# Side-chain swaps in a minibinder against a MarR family regulator

The target was a MarR family transcriptional regulator from Actinomycetes.

Target sequence: MQRLVQHLQQKKEAALARHGLKLWEYEILWRLRSAGEPYRMAPTRLAQGLGVHPATLTSRLDRLQSAGLITREHAPEDRRSLLVGLTPQGAATWAAVIDDQREAGATLLAPLAEKELGHLADLLRVVALAVEEDGPPLMPHVD

Starting binder sequence: MSPYLRRLMKEFVDAALDFADSLLDAERARREFRRFKDAQERFTAEGTRTGALSSGEWSRFHDLVDIVDVAHAVVRARDRRRRQ

Here is the predicted structure of the unmutated complex.
């Protein structure tokens, strides 16, 4: 079980690295995607959801914008407000990271025997139940 | 966390548990995976809208989604091999 968790984390980290992303940058793209079309949200809400100071978020957004993954545009209802939006390239990068991680994991694990699938199901149950608990992640991550 | 968001979280977790129980049956796994993705979308949208989840809570959510996605891809790959 521990070896499977470590391999999945290594694949996630490798996929992020291939796209030049850190975990928190990917999390920004994911939150924008999750806001629904047109994939925009206020920077203050984004900072609040990420648990970071607005100044920290600003430097992170600068990098993502320079990479063409997000925009900052005036809100239609209030020209004084800026919204962070996911670009088509940003959405494609988000999807490609997920595809890379999923494809690498499937290739690695495709020969699993029935018994080993049982261990994967057990891992799923442990992780699913941990979502409701307040505690450290089962899989390590880098902030 | 609101009672509604907690209910969506429970539905998301329950769908993941149902999917975990389905891994040996490719047809059931496809159906349960679809159900899980629907629950994931509802929970994610409401959690994002409300801002109620910490980065740690989102991290655990992301970990579960990643494992479910991989497990589904494994089931599909095994099913293709058995049909050959």
């Amino acid at each position: 079980m521990q070896r499977l968790v470590q391999h999945l984390q290594q694949k996630k980290e490798a996929a992020l690295a291939r796209h030049g992303l850190k975990l928190w940058e990917y999390e920004i793209l994911w939150r924008l995607r999750s806001a629904g079309e047109p994939y925009r949200m206020a920077p203050t809400r984004l900072a609040q959801g990420l648990g970071v100071h607005p100044a920290t978020l600003t430097s992170r957004l600068d990098r993502l914008q320079s990479a063409g993954l997000i925009t900052r545009e005036h809100a239609p209802e209030d020209r004084r407000s800026l919204l962070v939006g996911l670009t088509p390239q940003g959405a494609a990068t988000w999807a490609a990271v997920i595809d890379d991680q999923r494809e690498a994991g499937a290739t690695l694990l495709a020969p699993l025997a029935e018994k080993e699938l049982g261990h994967l199901a057990d891992l799923l149950r442990v992780v699913a139940l941990a979502v409701e608990e307040d505690g450290p992640p089962l899989m390590p991550h880098v902030d | 966390m609101s009672p509604y968001l907690r209910r969506l979280m429970k539905e998301f977790v329950d769908a993941a548990l149902d999917f975990a129980d389905s891994l040996l049956d490719a047809e059931r796994a496809r159906r349960e995976f679809r159900r899980f993705k629907d629950a994931q979308e509802r929970f994610t949208a409401e959690g994002t809208r409300t801002g109620a989840l910490s980065s740690g809570e989102w991290s655990r959510f992301h970990d579960l989604v990643d494992i479910v996605d991989v497990a589904h891809a494994v089931v599909r790959a095994r099913d293709r091999r058995r049909r050959q």

All structures and outcomes here were predicted rather than measured, and real binding may differ.

## The face along the target's Leu124 helix

The first variant changed binder alanine 16 to isoleucine, in helix 1. The starting design could not be placed reliably on the target, so the alanine had no assignable contacts. Predicted affinity stayed about the same, and the start remained the parent, the design on which the next swap was made. The variant also lacked a dependable pose, so added hydrophobic bulk here was apparently not enough to settle one.

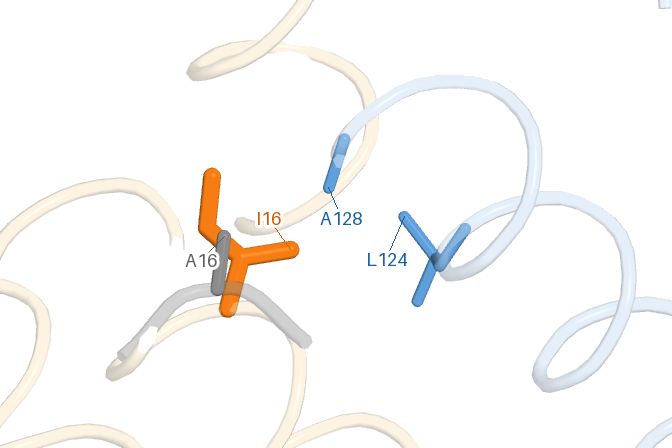
Binder alanine 16 to isoleucine, with the old side chain in gray, the new one in orange, and target Leu124 and Ala128 in blue. Dashes in these pictures mark polar contacts in a single prediction; a bond that most other predictions lack is treated as absent in the text.

Next came glutamine 40 to glutamate in binder helix 2, with isoleucine 67 to leucine in helix 3, again with no earlier contacts to go on. The pair was predicted to be advantageous and became the parent. A defined complex emerged, in which Leu67 nestled against target Leu123, Leu124 and Val127, while Glu40 only grazed target Trp30. Leucine suits a helix better than isoleucine and may have fitted this hydrophobic patch better, although the swaps were not separated here.

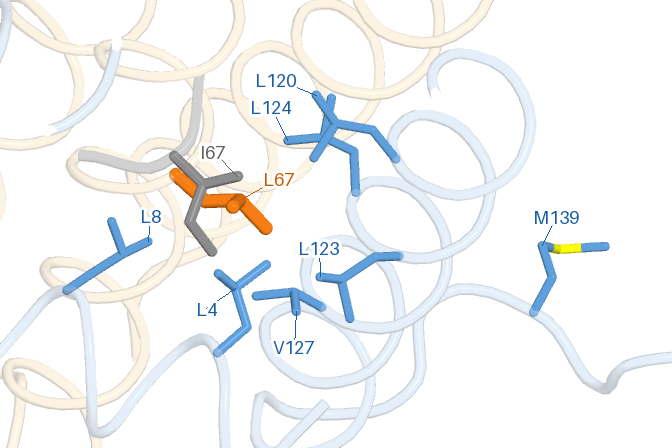
Binder isoleucine 67 to leucine, among target residues including Leu123, Leu124 and Val127.

Binder leucine 64 to tryptophan replaced a side chain that rested on target Val127, Ala128 and Val131. Predicted affinity decreased sharply. The binder no longer had a reliable position, probably because the large indole ring could not fit where leucine had met the target helix.

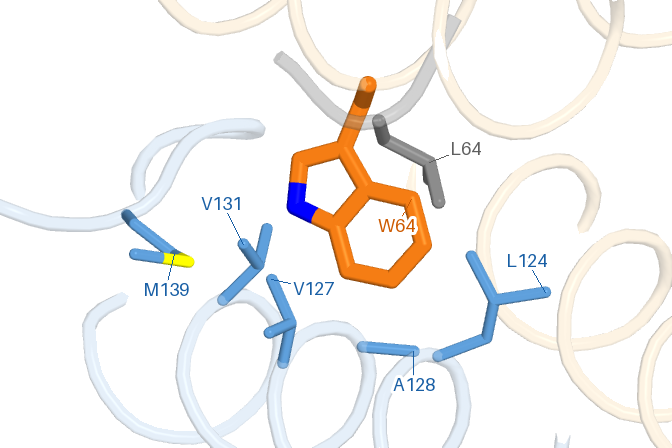
Binder leucine 64 to tryptophan, beside target Val127, Ala128 and Val131.

Farther along binder helix 3, valine 74 to methionine altered the contact with target Leu109. This swap was computed to be unfavorable, and the pose became uncertain. Both residues are hydrophobic, which suggests that methionine's length or flexibility was the difficulty.

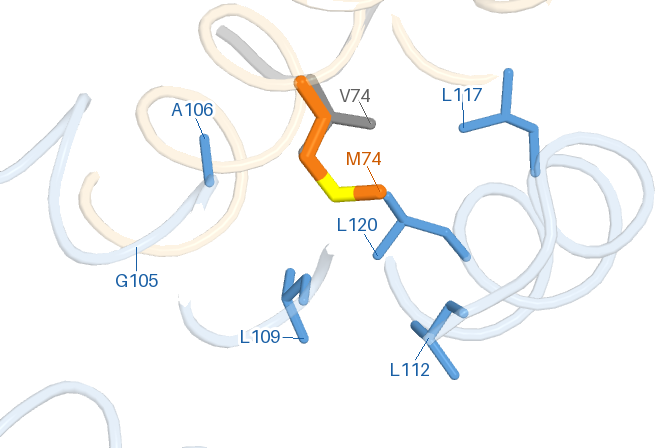
Binder valine 74 to methionine, near target Leu109, Leu112 and Leu117.

Valine 68 to leucine was then combined with alanine 73 to valine. In the parent, binder Val68 touched target Leu124, and binder Ala73 lay against target Arg102. The variant was expected to reduce affinity greatly, and it gave no trustworthy complex. Each swap enlarged a contacting side chain, so either could have held helix 3 away from the target.

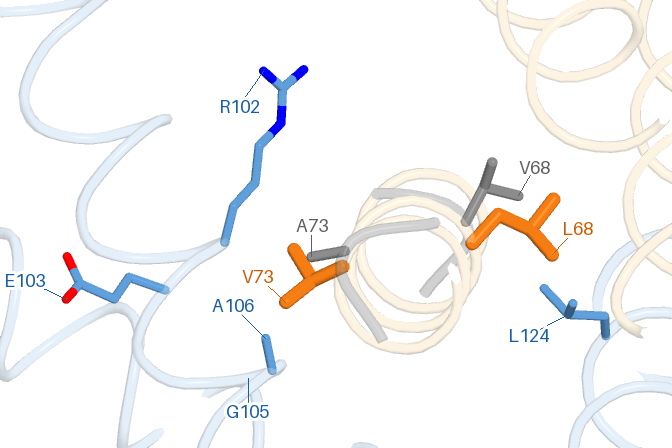
Binder valine 68 to leucine and alanine 73 to valine, overlaid on the parent's pose, with target Arg102, Ala106 and Leu124.

Another variant paired methionine 1 to arginine with alanine 20 to methionine. Binder Met1 had no consistent partner, whereas Ala20, in helix 1, sat against target Ala121 and Leu124. The combination was predicted to be severely damaging. No new contacts could be assigned; crowding at position 20 seemed the likelier cause, though an effect of the terminal arginine was not excluded.

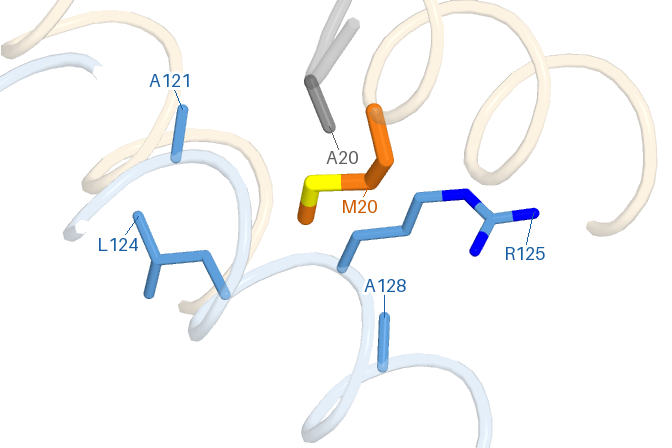
Binder alanine 20 to methionine, facing target Ala121, Leu124 and Arg125.

Within binder helix 3, arginine 60 to proline accompanied aspartate 69 to alanine. Arg60 had brushed target Val131, and Asp69 had formed a salt bridge with target Arg102. A large decrease in predicted affinity followed, with no settled pose. Proline can disrupt a helix and alanine cannot pair with a positive charge, so both were plausible causes.

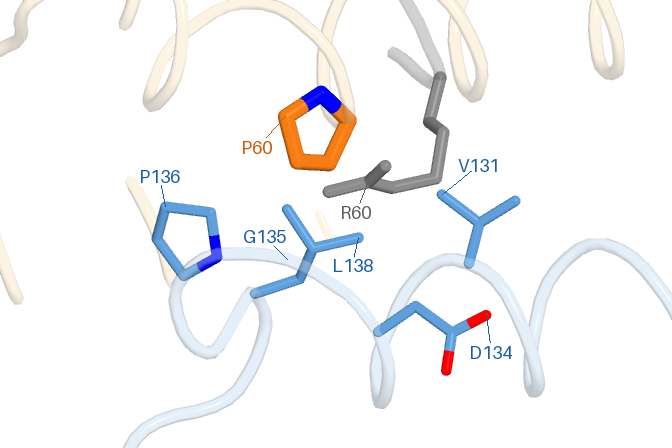
Binder arginine 60 to proline, near target Val131, Asp134 and Gly135.

Alanine 20 to valine and alanine 71 to threonine were tried together. Binder Ala20 met target Ala121 and Leu124, and binder Ala71 met target Leu120. The result was computed to be strongly unfavorable, and the binder could not be placed with confidence. Both replacements are beta-branched, making them wider near the backbone and less suited to a helix. Position 20 may have had room for little beyond a methyl group, but it was never changed alone.

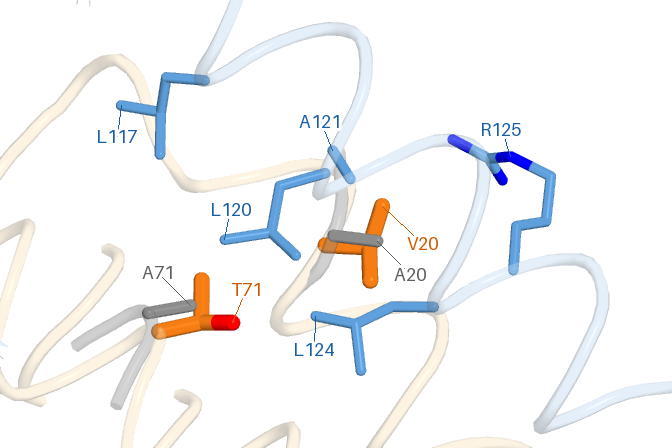
Binder alanine 20 to valine and alanine 71 to threonine, with target Leu120, Ala121 and Leu124.

## Around target Trp30 and the interface rim

Binder histidine 62 to phenylalanine exchanged the ring that leaned on target Trp30. The swap was predicted to be tolerated, with no clear gain, and the parent was kept. Phe62 preserved the contact, while a hydrogen bond from binder Arg81 to the backbone of target Ala110 disappeared. A nonpolar ring of similar size apparently served about as well against the tryptophan.

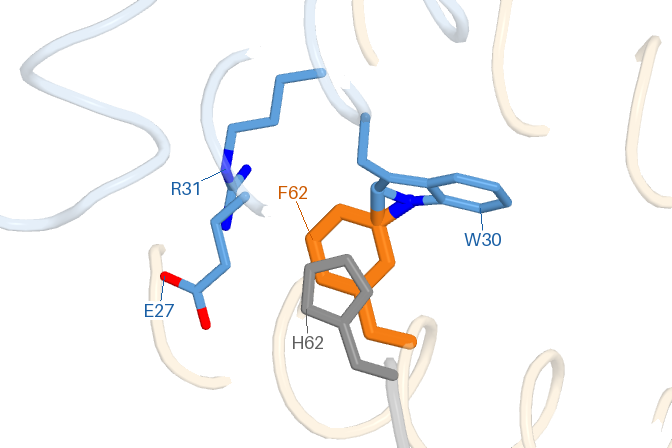
Binder histidine 62 to phenylalanine, beside target Glu27, Trp30 and Arg31.

Histidine 62 to tyrosine changed the same ring, this time with threonine 48 to aspartate in binder helix 2, where the threonine had touched target Met41. Predicted affinity fell steeply, and no reliable pose remained. A carboxylate may have been a poor neighbor for methionine, or tyrosine's hydroxyl may not have fitted where phenylalanine had.

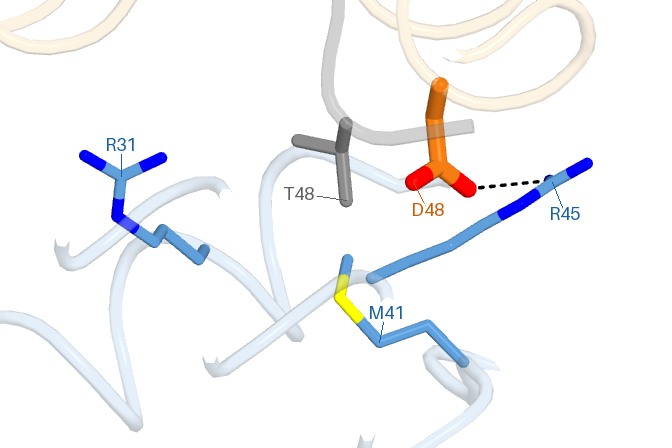
Binder threonine 48 to aspartate, with target Arg31, Met41 and Arg45.

The next variant carried methionine 9 to tyrosine and valine 70 to leucine. Binder Met9 had skimmed target Val131 and Glu132, while binder Val70 had lain against target Leu8 and Gly105. Together the swaps were expected to reduce affinity. The complex was too uncertain to read, but glycine lets a neighboring helix come close, so leucine may have been too long there. The bulkier tyrosine could also have contributed.

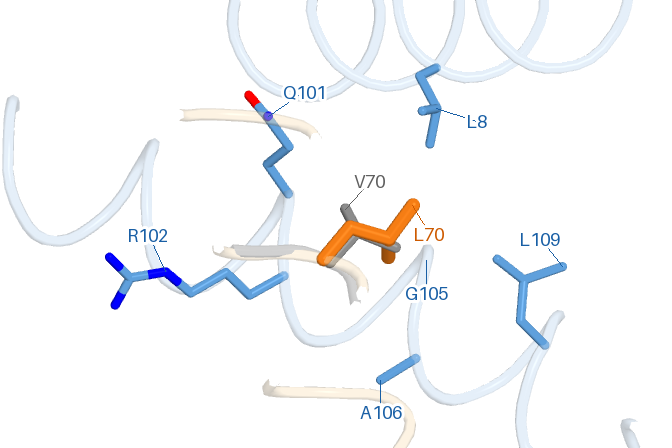
Binder valine 70 to leucine, near target Leu8, Gln101 and Gly105.

Histidine 62 to tyrosine appeared again, now with arginine 60 to asparagine. These altered the binder's contact with target Trp30 and its light touch on target Val131, respectively. This pair was predicted to be damaging and left the pose unresolved. Tyrosine had now featured in two unfavorable variants, which cast suspicion on it without isolating it; asparagine is also a relatively poor helix former.

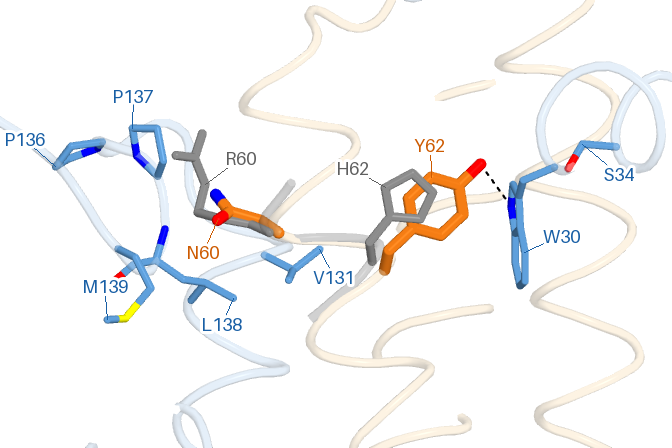
Binder arginine 60 to asparagine and histidine 62 to tyrosine, with target Trp30, Ser34 and Val131.

Binder arginine 60 to serine was then made alone, at the same glancing contact with target Val131. Predicted affinity was essentially unchanged, and the swap was not carried forward. Ser60 lightly touched target Val131 and the loop residues Gly135, Pro136 and Pro137. In this parent, arginine's length and charge therefore seemed dispensable, so their loss alone was unlikely to explain the proline and asparagine variants.

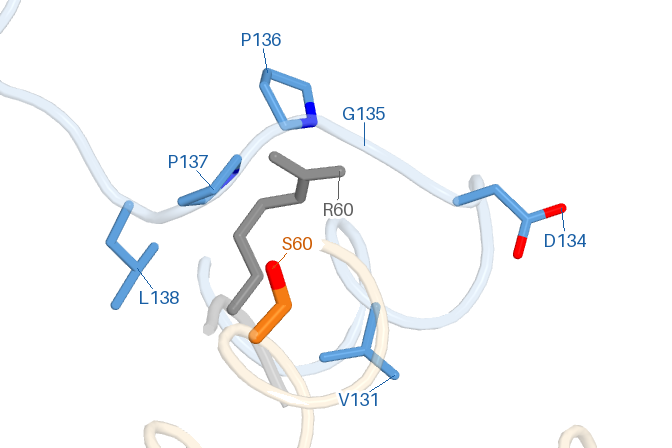
Binder arginine 60 to serine, alongside target Val131, Gly135, Pro136 and Pro137.

Serine 55 to alanine and arginine 76 to glutamate lay toward opposite ends of binder helix 3. Ser55 had made faint contact with target Gly49, Leu50 and Gly51, and Arg76 had no lasting contact. The variant was expected to enhance affinity and became the parent. Ala55 kept the same faint contacts, and Glu76 found no steady partner. Elsewhere, binder Met9 and Arg60 settled more firmly on target Val131, and Arg60 hydrogen-bonded to the backbone of target Glu133. Contacts at the swapped positions did not explain the gain, though a more stable helix was one possibility.

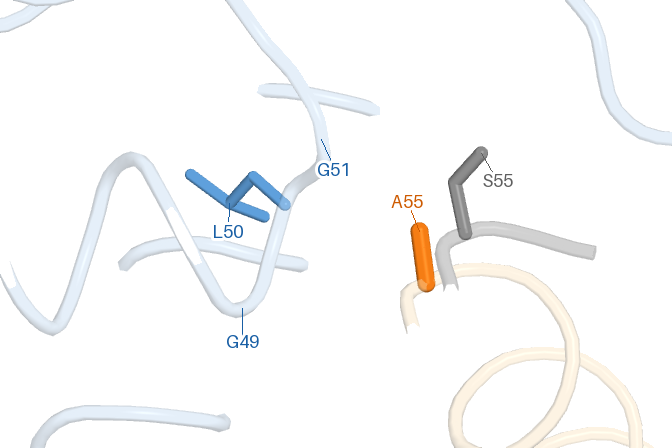
Binder serine 55 to alanine, next to target Gly49, Leu50 and Gly51.

## The hydrophobic center and its polar neighbors

On this parent, leucine 17 to glutamine was joined by histidine 62 to tryptophan. Binder Leu17 had rested against target Arg125 and Ala128, and binder His62 against target Trp30. The pair was computed to be highly unfavorable, with no dependable placement. Glutamine may have weakened a nonpolar contact on helix 1, while tryptophan may have overfilled a site that accepted histidine and phenylalanine.

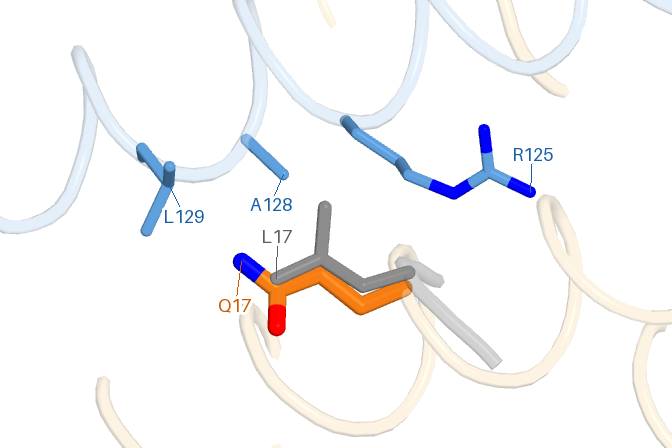
Binder leucine 17 to glutamine, facing target Arg125, Ala128 and Leu129.

Leucine 64 to isoleucine came with arginine 78 to isoleucine. Binder Leu64 covered target Val127, Ala128 and Val131; binder Arg78 lay along target Ala110 and Leu117 and hydrogen-bonded to the backbone of target Leu112. Predicted affinity decreased markedly, and the pose was no longer secure. An isoleucine side chain cannot supply that hydrogen bond, and its branching may also have fitted poorly at position 64. The two effects could not be separated.

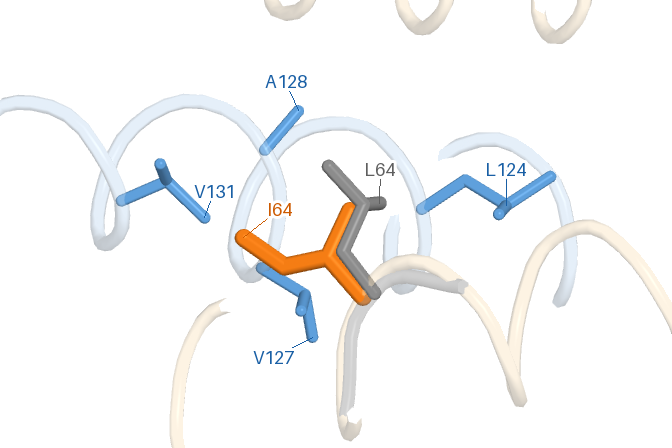
Binder leucine 64 to isoleucine, overlaid on the parent's pose, with target Leu124, Val127, Ala128 and Val131.

Binder leucine 67 to isoleucine restored the starting residue at the contact with target Leu123, Leu124 and Val127. The swap was predicted to be damaging. Ile67 still reached target Leu124 and Val127 but lost Leu123. Binder Arg60 also lost its hydrogen bond to target Glu133, and binder Asp63 its contact with target Met139. Because the two residues are isomers, this single swap pointed to shape, and it supported a role for Leu67 in the earlier gain.

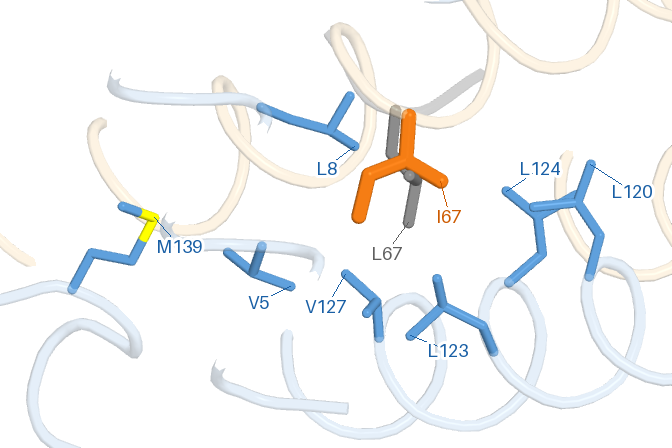
Binder leucine 67 to isoleucine, with target Leu123, Leu124, Val127 and Met139.

Methionine 9 to serine was coupled with aspartate 69 to proline. Binder Met9 had leaned on target Val131 and Glu132, and binder Asp69 on target Arg102. These swaps were expected to reduce affinity substantially, and no credible complex remained. Proline in the middle of helix 3 probably distorted the main contact helix, although shortening Met9 could have cost packing too.

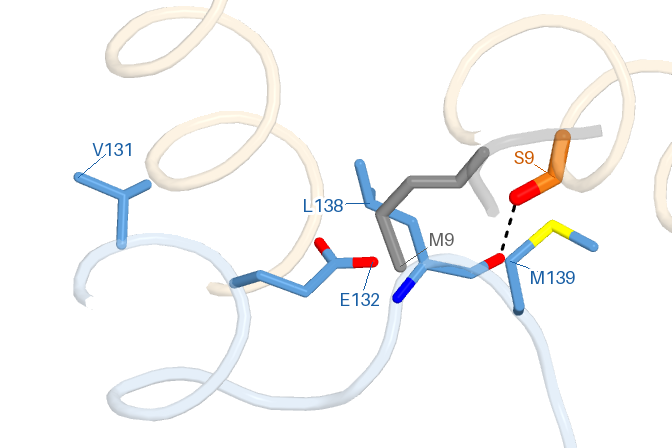
Binder methionine 9 to serine, near target Val131, Glu132 and Met139.

Binder aspartate 66 to glutamate added a methylene to a side chain that formed a salt bridge with target Lys12. Predicted affinity increased greatly, and the swap was kept. Glu66 retained the salt bridge, lay against target Lys12 and Trp30, and hydrogen-bonded to target Tyr26 and Gln101. Elsewhere, binder Leu23 gained contact with target Leu117, while binder Val68 left target Leu124 and the backbone of binder Arg49 lost a hydrogen bond to target Arg45. With the charge unchanged, the likely advantage was reach, which brought the carboxylate to polar partners that aspartate had missed.

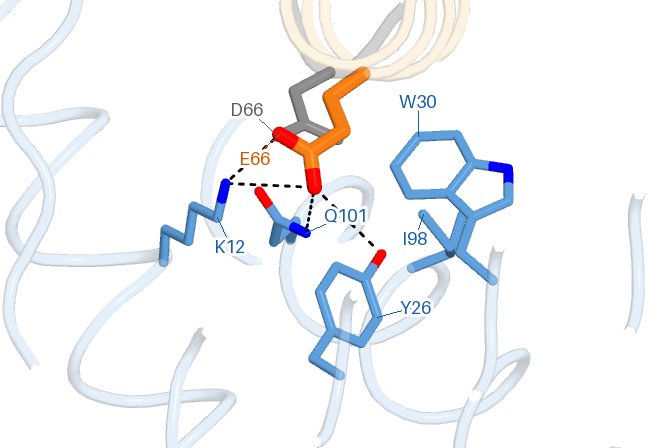
Binder aspartate 66 to glutamate, among target Lys12, Tyr26, Trp30 and Gln101.

## The interface as a whole

That variant was the best overall, with a predicted affinity far above the start and a confidently modelled interface. It carried glutamine 40 to glutamate, serine 55 to alanine, aspartate 66 to glutamate, isoleucine 67 to leucine and arginine 76 to glutamate.

Final binder sequence: MSPYLRRLMKEFVDAALDFADSLLDAERARREFRRFKDAEERFTAEGTRTGALSAGEWSRFHDLVELVDVAHAVVEARDRRRRQ

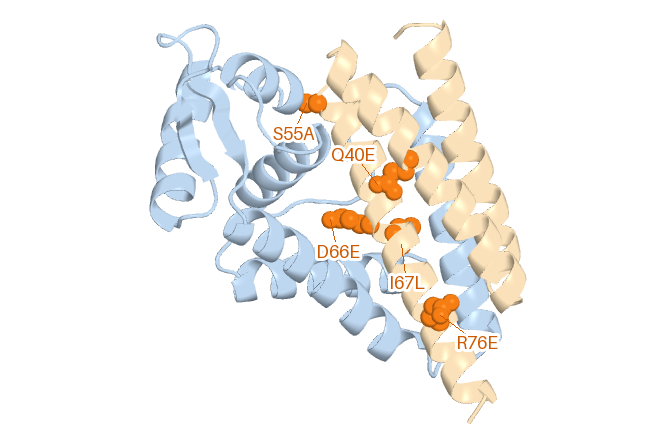
The final complex, with the target in pale blue, the binder in pale orange, and side chains that differ from the start as orange spheres.

The predictions favored a closely fitted hydrophobic face against the target helix running through Leu120, Leu124 and Val131. On binder helix 3, this meant leucine at 64 and 67, with valine at 74 against neighboring target Leu109. Binder helix 1 completed the face with Met9, Leu17 and Ala20, supported by the untested Phe12, Val13, Phe19 and Leu23. Compact residues also seemed preferable at binder positions 20, 68, 70, 71 and 73, although that evidence came only from paired swaps.

On the polar side, the clearest preference was for glutamate at binder position 66, long enough to engage target Lys12, Tyr26 and Gln101 together. Histidine or phenylalanine at binder position 62 suited target Trp30, and position 60 accepted serine in an earlier parent. The best design also retained Asp69 beside target Arg102 and Arg78 against the backbone of target Ala110 and Leu112, though neither was tested alone.

The predictions argued against extra bulk at binder positions 64 and 74 and against isoleucine at 67. Less directly, they disfavored proline within helix 3, larger rings at 62, and polar replacements for the hydrophobic contacts on helix 1.